Minibinder variants against a Bacillota metallophosphoesterase

Target, a metallophosphoesterase from Bacillota: MTERLLLVSDTHGDLRSILSYIRRTPGIDRILHLGDHAWDAEEMQQMLGRVVLGVRGNNDWGSPAPWEYTLFVEGFSLLLTHGHRYGVHFDRLPLVQHAREQLADIVLYGHTHRFAVEQIQSIWAINPGSPSRPYDGAPGCAILTLTKGKEPHVEHVTLDAE

Starting design, a 73-residue minibinder: MSEPEIMAILAVELLLKKGYEDPYILYDKALDFLYDYFKEKYPGDKDEADKKFQEAIKVAKEIVLEIMKEQNQ

Folding the sequences together gives this model.
């Protein structure tokens, strides 16, 4: 079977473009928010009437959301973390090493506000960037397509909500 | 010095004066400041704002990496 996961991160309270995209887009099986802010994931959930799984970012002090979460999808182990505690602005190796310790196949992270897909030491490290504060100039999110027995496929979705 | 270089140096120096010593926090806050600064400075020209921002964060990163080296000595 195949699952399509929408990945969004670092919304920082501006949900207009991501909500519009999700409402227009059929075939999204799960919605994952990678922090800053975990409260945005709750707001998205309320506004969409769909489950949105979120983790805490560096600006999410006091949130009941977990710092990290492990999800199993189509035979893949996914580690969800904002990444801020692993120096991801500078190097993804500490994040990848942590993911290996957690027996993850894929680590989904945020914090950098940059879209990135990297395979490091056999682990896929995927960052959807930011729809509202893109430090790479590319406001967006990502669609992660997982099919049992096949490599992960990642699509960068550019959202131009001006 | 260019505007991006000046602003990157200023951002890091002000944050150091405010007492931010952790390089990860220092760089994160510098990026947040520089993003808003160039977006507000060039509101009708996203390409110029992004270009200036990219130049500034490159300089900020070099400064923060040097701070990290000094702390590890």
């Amino acid at each position: 079977m195949t699952e399509r996961l929408l990945l969004v991160s670092d919304t920082h309270g501006d949900l207009r473009s991501i909500l519009s995209y999700i409402r227009r887009t059929p075939g999204i099986d799960r919605i994952l928010h990678l922090g800053d802010h975990a409260w945005d994931a709750e707001e998205m959930q309320q506004m969409l009437g769909r489950v949105v799984l979120g983790v805490r970012g560096n600006n999410d002090w006091g949130s009941p959301a977990p710092w990290e979460y492990t999800l199993f999808v189509e035979g893949f182990s996914l580690l969800l973390t904002h990444g801020h505690r692993y120096g991801v602005h500078f190097d993804r190796l500490p994040l990848v090493q942590h993911a290996r310790e957690q027996l993850a196949d894929i680590v989904l992270y945020g914090h950098t506000h940059r879209f990135a897909v990297e395979q490091i030491q056999s682990i896929w490290a995927i960052n959807p960037g930011s729809p509202s504060r893109p430090y790479d100039g590319a406001p967006g999110c990502a669609i992660l397509t997982l099919t049992k027995g096949k490599e992960p496929h990642v699509e960068h979705v550019t959202l131009d909500a001006e | 010095m260019s505007e991006p270089e000046i602003m990157a140096i200023l951002a890091v120096e002000l944050l150091l004066k405010k007492g931010y010593e952790d390089p990860y926090i220092l760089y994160d806050k510098a990026l947040d400041f520089l993003y808003d600064y160039f977006k507000e400075k060039y509101p009708g020209d996203k390409d110029e704002a992004d270009k200036k921002f990219q130049e500034a964060i490159k300089v900020a990163k070099e400064i923060v990496l040097e701070i990290m080296k000094e702390q590890n000595q």

The site is made of target loops, with G87, H89 and F90 in one stretch, R133 through G137 in another, and N58, H111 and R114 also taking part. The binder faces these loops with its second and third helices. All structures and effects here are computed, so each outcome reflects a predicted interface and not a laboratory measurement.

The first variant combines D28->T, D32->V and K46->H, and the modelled interface deteriorates sharply from the start. On binder helix 2, D28 originally hydrogen-bonds to target N58 and rests against H111, while D32 forms a salt bridge with target R133. Binder K46 has no stable contact. The variant cannot be placed reliably on the target. Losing the aspartates is a plausible cause, though the replacements cannot be judged separately.

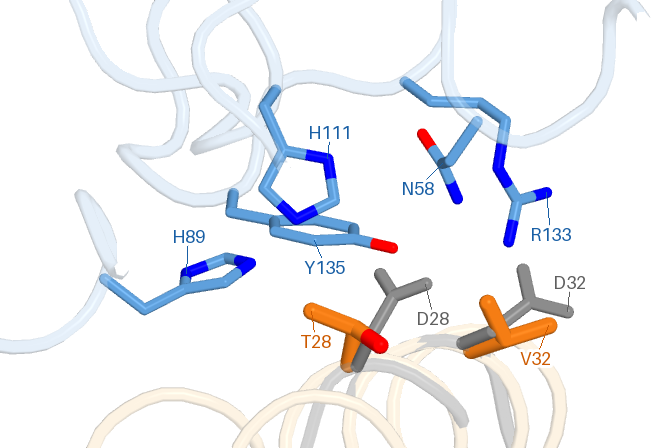
D28->T and D32->V, laid onto the earlier design's pose near target N58, H89, H111 and R133, with old side chains gray, new ones orange and target residues blue. These views use one predicted model apiece and draw its polar contacts as dashes; the discussion ignores those that don't recur across predictions.

With I57->Q on helix 3, the modelled interface improves. The isoleucine only grazes target R114, whereas the glutamine hydrogen-bonds to R114 and to the backbone of target Y135. An amide probably suits these polar partners better than a hydrocarbon does. Elsewhere, binder D28 trades its earlier contacts for hydrogen bonds to target H89 and H111, and binder L31 stops packing against H89. This becomes the best design so far, and Q57 is carried forward.

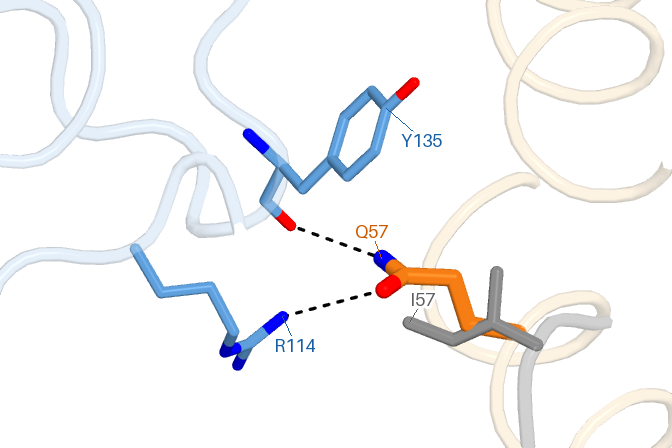
I57->Q beside target R114 and Y135.

Y24->F on helix 2 leaves the modelled interface about level with the best design so far and is not kept. Either ring lies against target G87 and F90, which suggests that the tyrosine hydroxyl adds little.

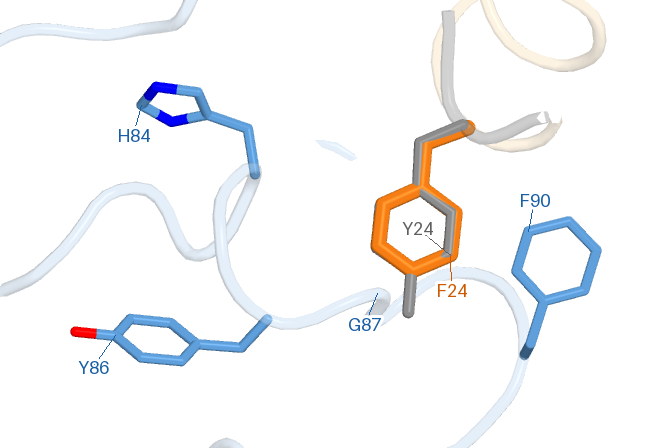
Y24->F with target H84, Y86, G87 and F90.

The next variant carries D32->A, K46->I and K61->M, and the modelled interface deteriorates greatly. Alanine gives up the salt bridge to target R133. Methionine still leans on target F90 but cannot make the lysine's hydrogen bond to the backbone of target H89. Binder position 46 loses only a faint touch on target P139. The lost polar contacts are the likely cost, in unknown proportions.

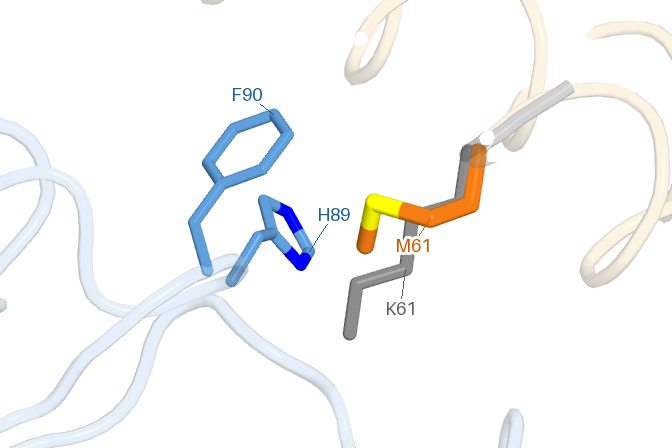
K61->M next to target H89 and F90.

L65->K on helix 3 makes no appreciable difference, so the leucine stays. Both side chains pack against target F90, presumably because the hydrocarbon stem of lysine can stand in for leucine.

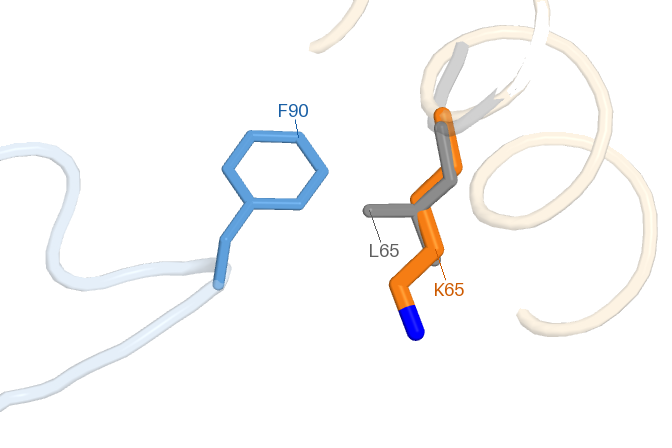
L65->K and target F90.

After Y27->F on helix 2, the modelled interface is essentially unchanged, and the tyrosine is retained. Phenylalanine keeps the contact with target H89 and F90, so here too the ring appears to do the work.

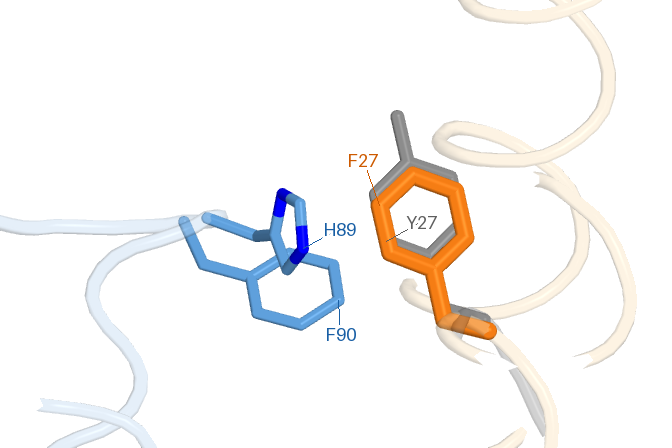
Y27->F alongside target H89 and F90.

F53->V on helix 3 brings a large deterioration of the modelled interface. The phenylalanine rests on target Y135, while the shorter valine has no lasting contact with the target. Binder Q57 now packs against Y135 but loses its hydrogen bond to that residue's backbone. Since this is a lone replacement, the cost belongs to position 53, where a large ring seems necessary to reach the target tyrosine.

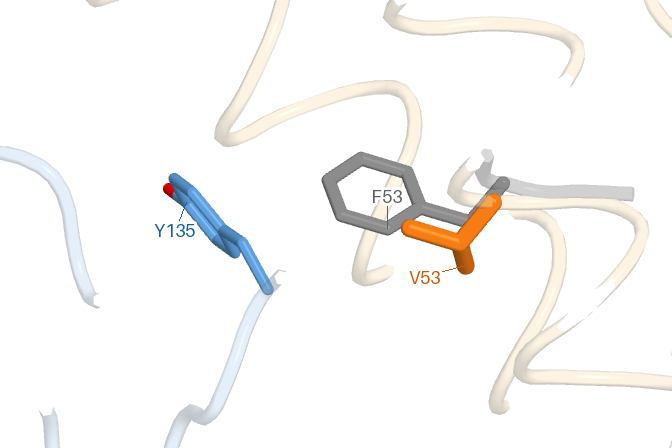
F53->V with target Y135.

The modelled interface holds steady under K46->N on helix 3, which is not adopted. The lysine only brushes target P139, and the asparagine has no stable partner. That glancing contact looks dispensable, making position 46 a less likely cause of the earlier combined losses.

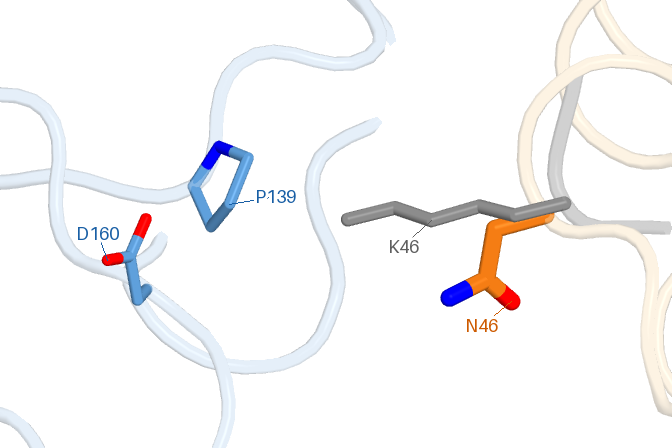
K46->N with target P139 and D160.

When Y35->H, F53->I and Q54->K are made together, the modelled interface deteriorates severely. In the best design so far, binder Y35 lies across target R133, P134 and Y135, binder F53 meets Y135, and binder Q54 hydrogen-bonds to its backbone. No dependable bound arrangement emerges for the variant. All three replacements alter the surroundings of the same target tyrosine, and the valine result suggests that losing F53 could account for much of the damage.

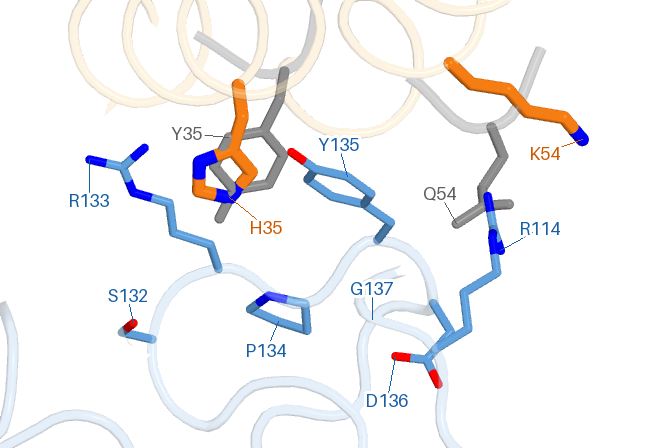
Y35->H and Q54->K near target R114 and the S132 to G137 loop.

Another variant joins L31->N, D36->S and Q57->E, and the modelled interface deteriorates. Binder N31 still contacts target Y135, and S36 holds target R133 by a hydrogen bond in place of a salt bridge. Binder E57 gains a salt bridge with target R114 but drops the bond to the Y135 backbone, while binder D28 reverts to its starting contacts. The new charge pair apparently does not offset the other changes, though no single replacement can be blamed.

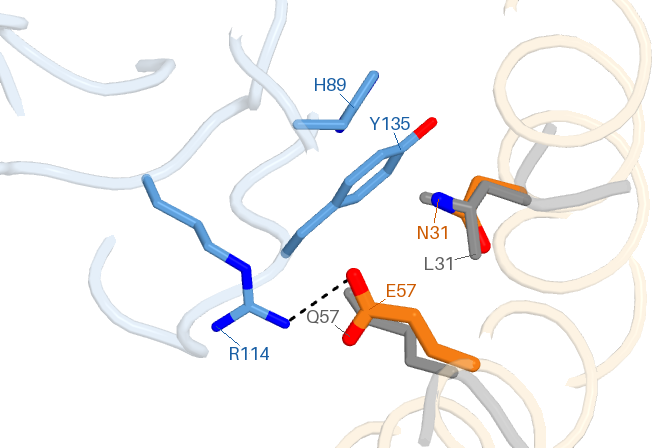
Q57->E and L31->N with target H89, R114 and Y135.

D50->E, K61->L and M68->Q, all on helix 3, cause the modelled interface to deteriorate steeply. Leucine keeps the contact with target F90 but loses the hydrogen bond to the H89 backbone, and glutamine scarcely reaches F90, where the methionine packs. Binder position 50 stays at the fringe, and binder D28 loses its bond to target H111. Both hydrophobic replacements of K61 occur in much poorer variants, hinting that its amino group matters, but neither is tested alone.

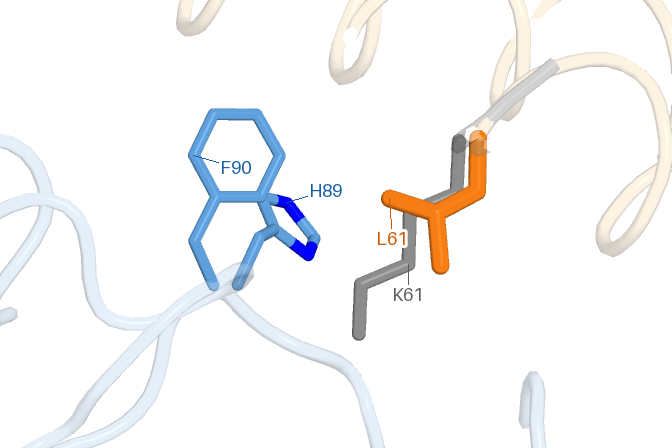
K61->L beside target H89 and F90.

With V64->Q on helix 3, the modelled interface deteriorates. Both residues sit against target F90, so the contacts alone do not explain the result. A compact nonpolar side chain may suit that ring better than a longer, polar one.

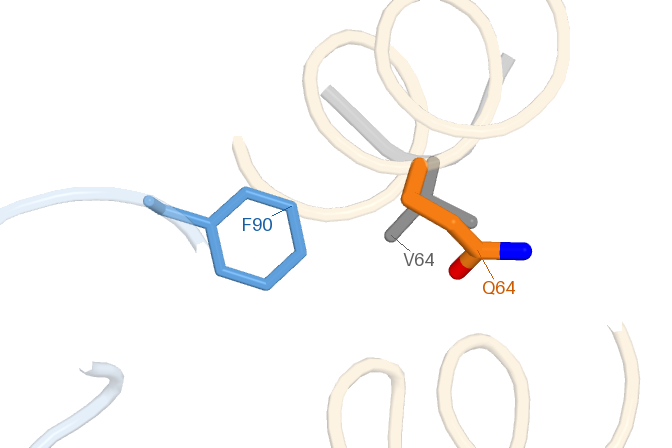
V64->Q next to target F90.

Combining K18->A, Y24->F and K39->Q improves the modelled interface. Binder positions 18, on helix 1, and 39, on helix 2, have no stable target contact before or after, and F24 covers target G87 and F90 as the tyrosine does. Binder D50 settles against target G137, while binder Q57 loses its bond to the target Y135 backbone. These contacts offer no clear explanation. Since Y24->F alone is neutral, the lysine replacements may act indirectly, perhaps through helix stability or by reducing positive charge on a binder that faces target arginines. All three replacements are carried forward in the new best design so far.

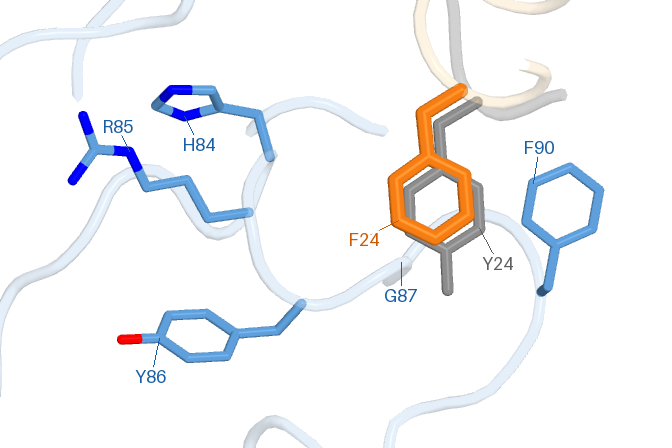
Y24->F with target H84, R85, Y86, G87 and F90.

In the variant with D32->N, D50->S and Q57->F, the modelled interface deteriorates heavily. The replacements remove the charge that pairs with target R133, alter the residue against target G137, and take away the amide that bonds to target R114. The binder's placement becomes too uncertain to read new contacts. Every variant lacking D32 fares far worse, which suggests its salt bridge is important, although other replacements always accompany the loss.

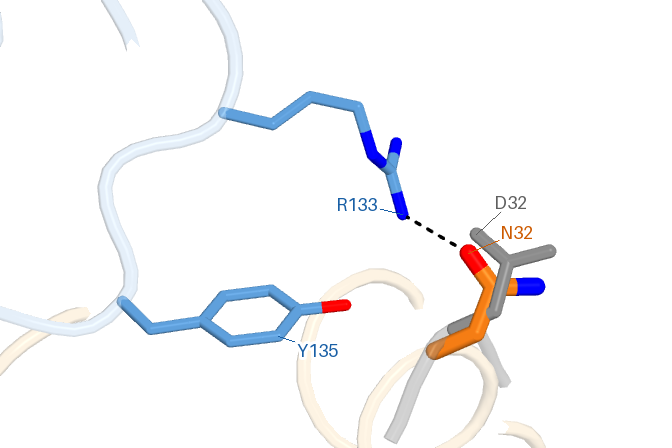
D32->N near target R133 and Y135.

Y27->F, D50->N and Q54->S together leave the modelled interface much as it is, and none is kept. Binder F27 preserves the packing against target H89 and F90, N50 only skims target G137, and S54 gives up contacts that are already faint. Binder Q57 regains its bond to the target Y135 backbone. Positions 50 and 54 seem tolerant of these polar alternatives.

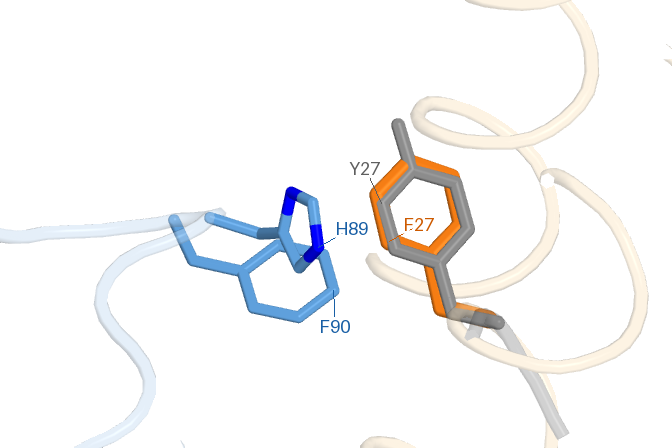
Y27->F with target H89 and F90.

D47->K on helix 3 has no real effect on the modelled interface and is not retained. Neither side chain makes a persistent contact with the target, which probably explains why even a charge reversal is tolerated.

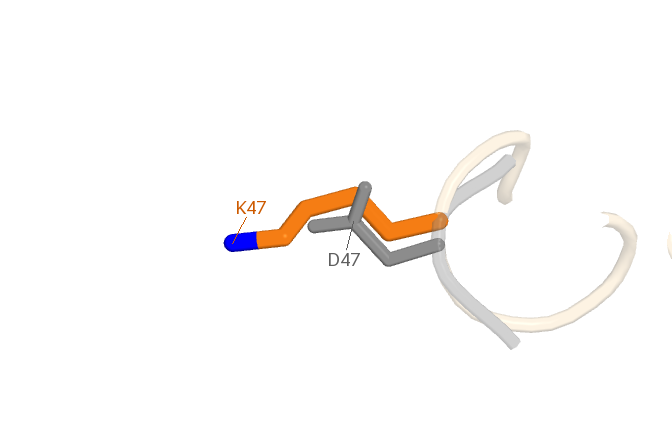
D47->K, with no target residue close enough to be drawn.

The best design overall carries K18->A, Y24->F, K39->Q and I57->Q. Its modelled interface is greatly improved over the start and is predicted with confidence.

Final design: MSEPEIMAILAVELLLKAGYEDPFILYDKALDFLYDYFQEKYPGDKDEADKKFQEAQKVAKEIVLEIMKEQNQ

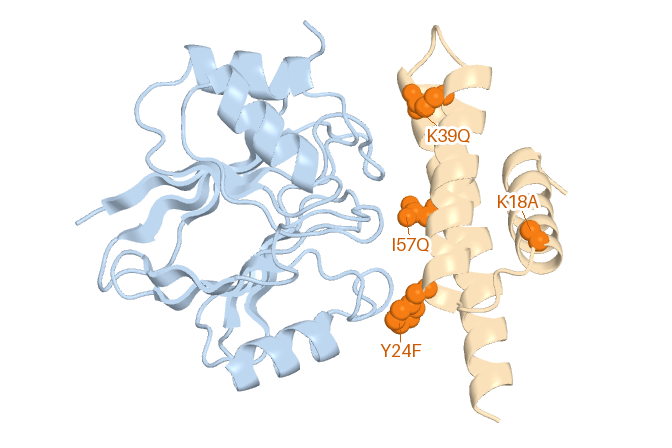
The whole final complex, with the target pale blue, the binder pale orange and side chains that differ from the start as orange spheres.

The predictions favor a binder that packs around two aromatic residues of the target, F90 and Y135, and supplies polar partners nearby. Around F90, they favor rings at binder positions 24 and 27, where tyrosine and phenylalanine both serve, valine over glutamine at 64, and side chains with some hydrocarbon length at 65 and probably 68. Target Y135 is met by binder L31, Y35 and F53, with the clearest evidence for a large ring at 53.

Among polar contacts, the predictions favor glutamine at binder position 57, facing target R114. The best design also keeps binder D32 and D36 paired with target R133, binder D28 bonded to target H89 and H111, and binder K61 reaching the H89 backbone, though support for these comes only from combined replacements. Binder positions 46 and 47 appear permissive, and replacing the lysines at 18 and 39 may help indirectly. The changes to avoid are shrinking F53, putting glutamine at 64 and, less certainly, removing the helix 2 aspartates or making position 61 purely hydrophobic.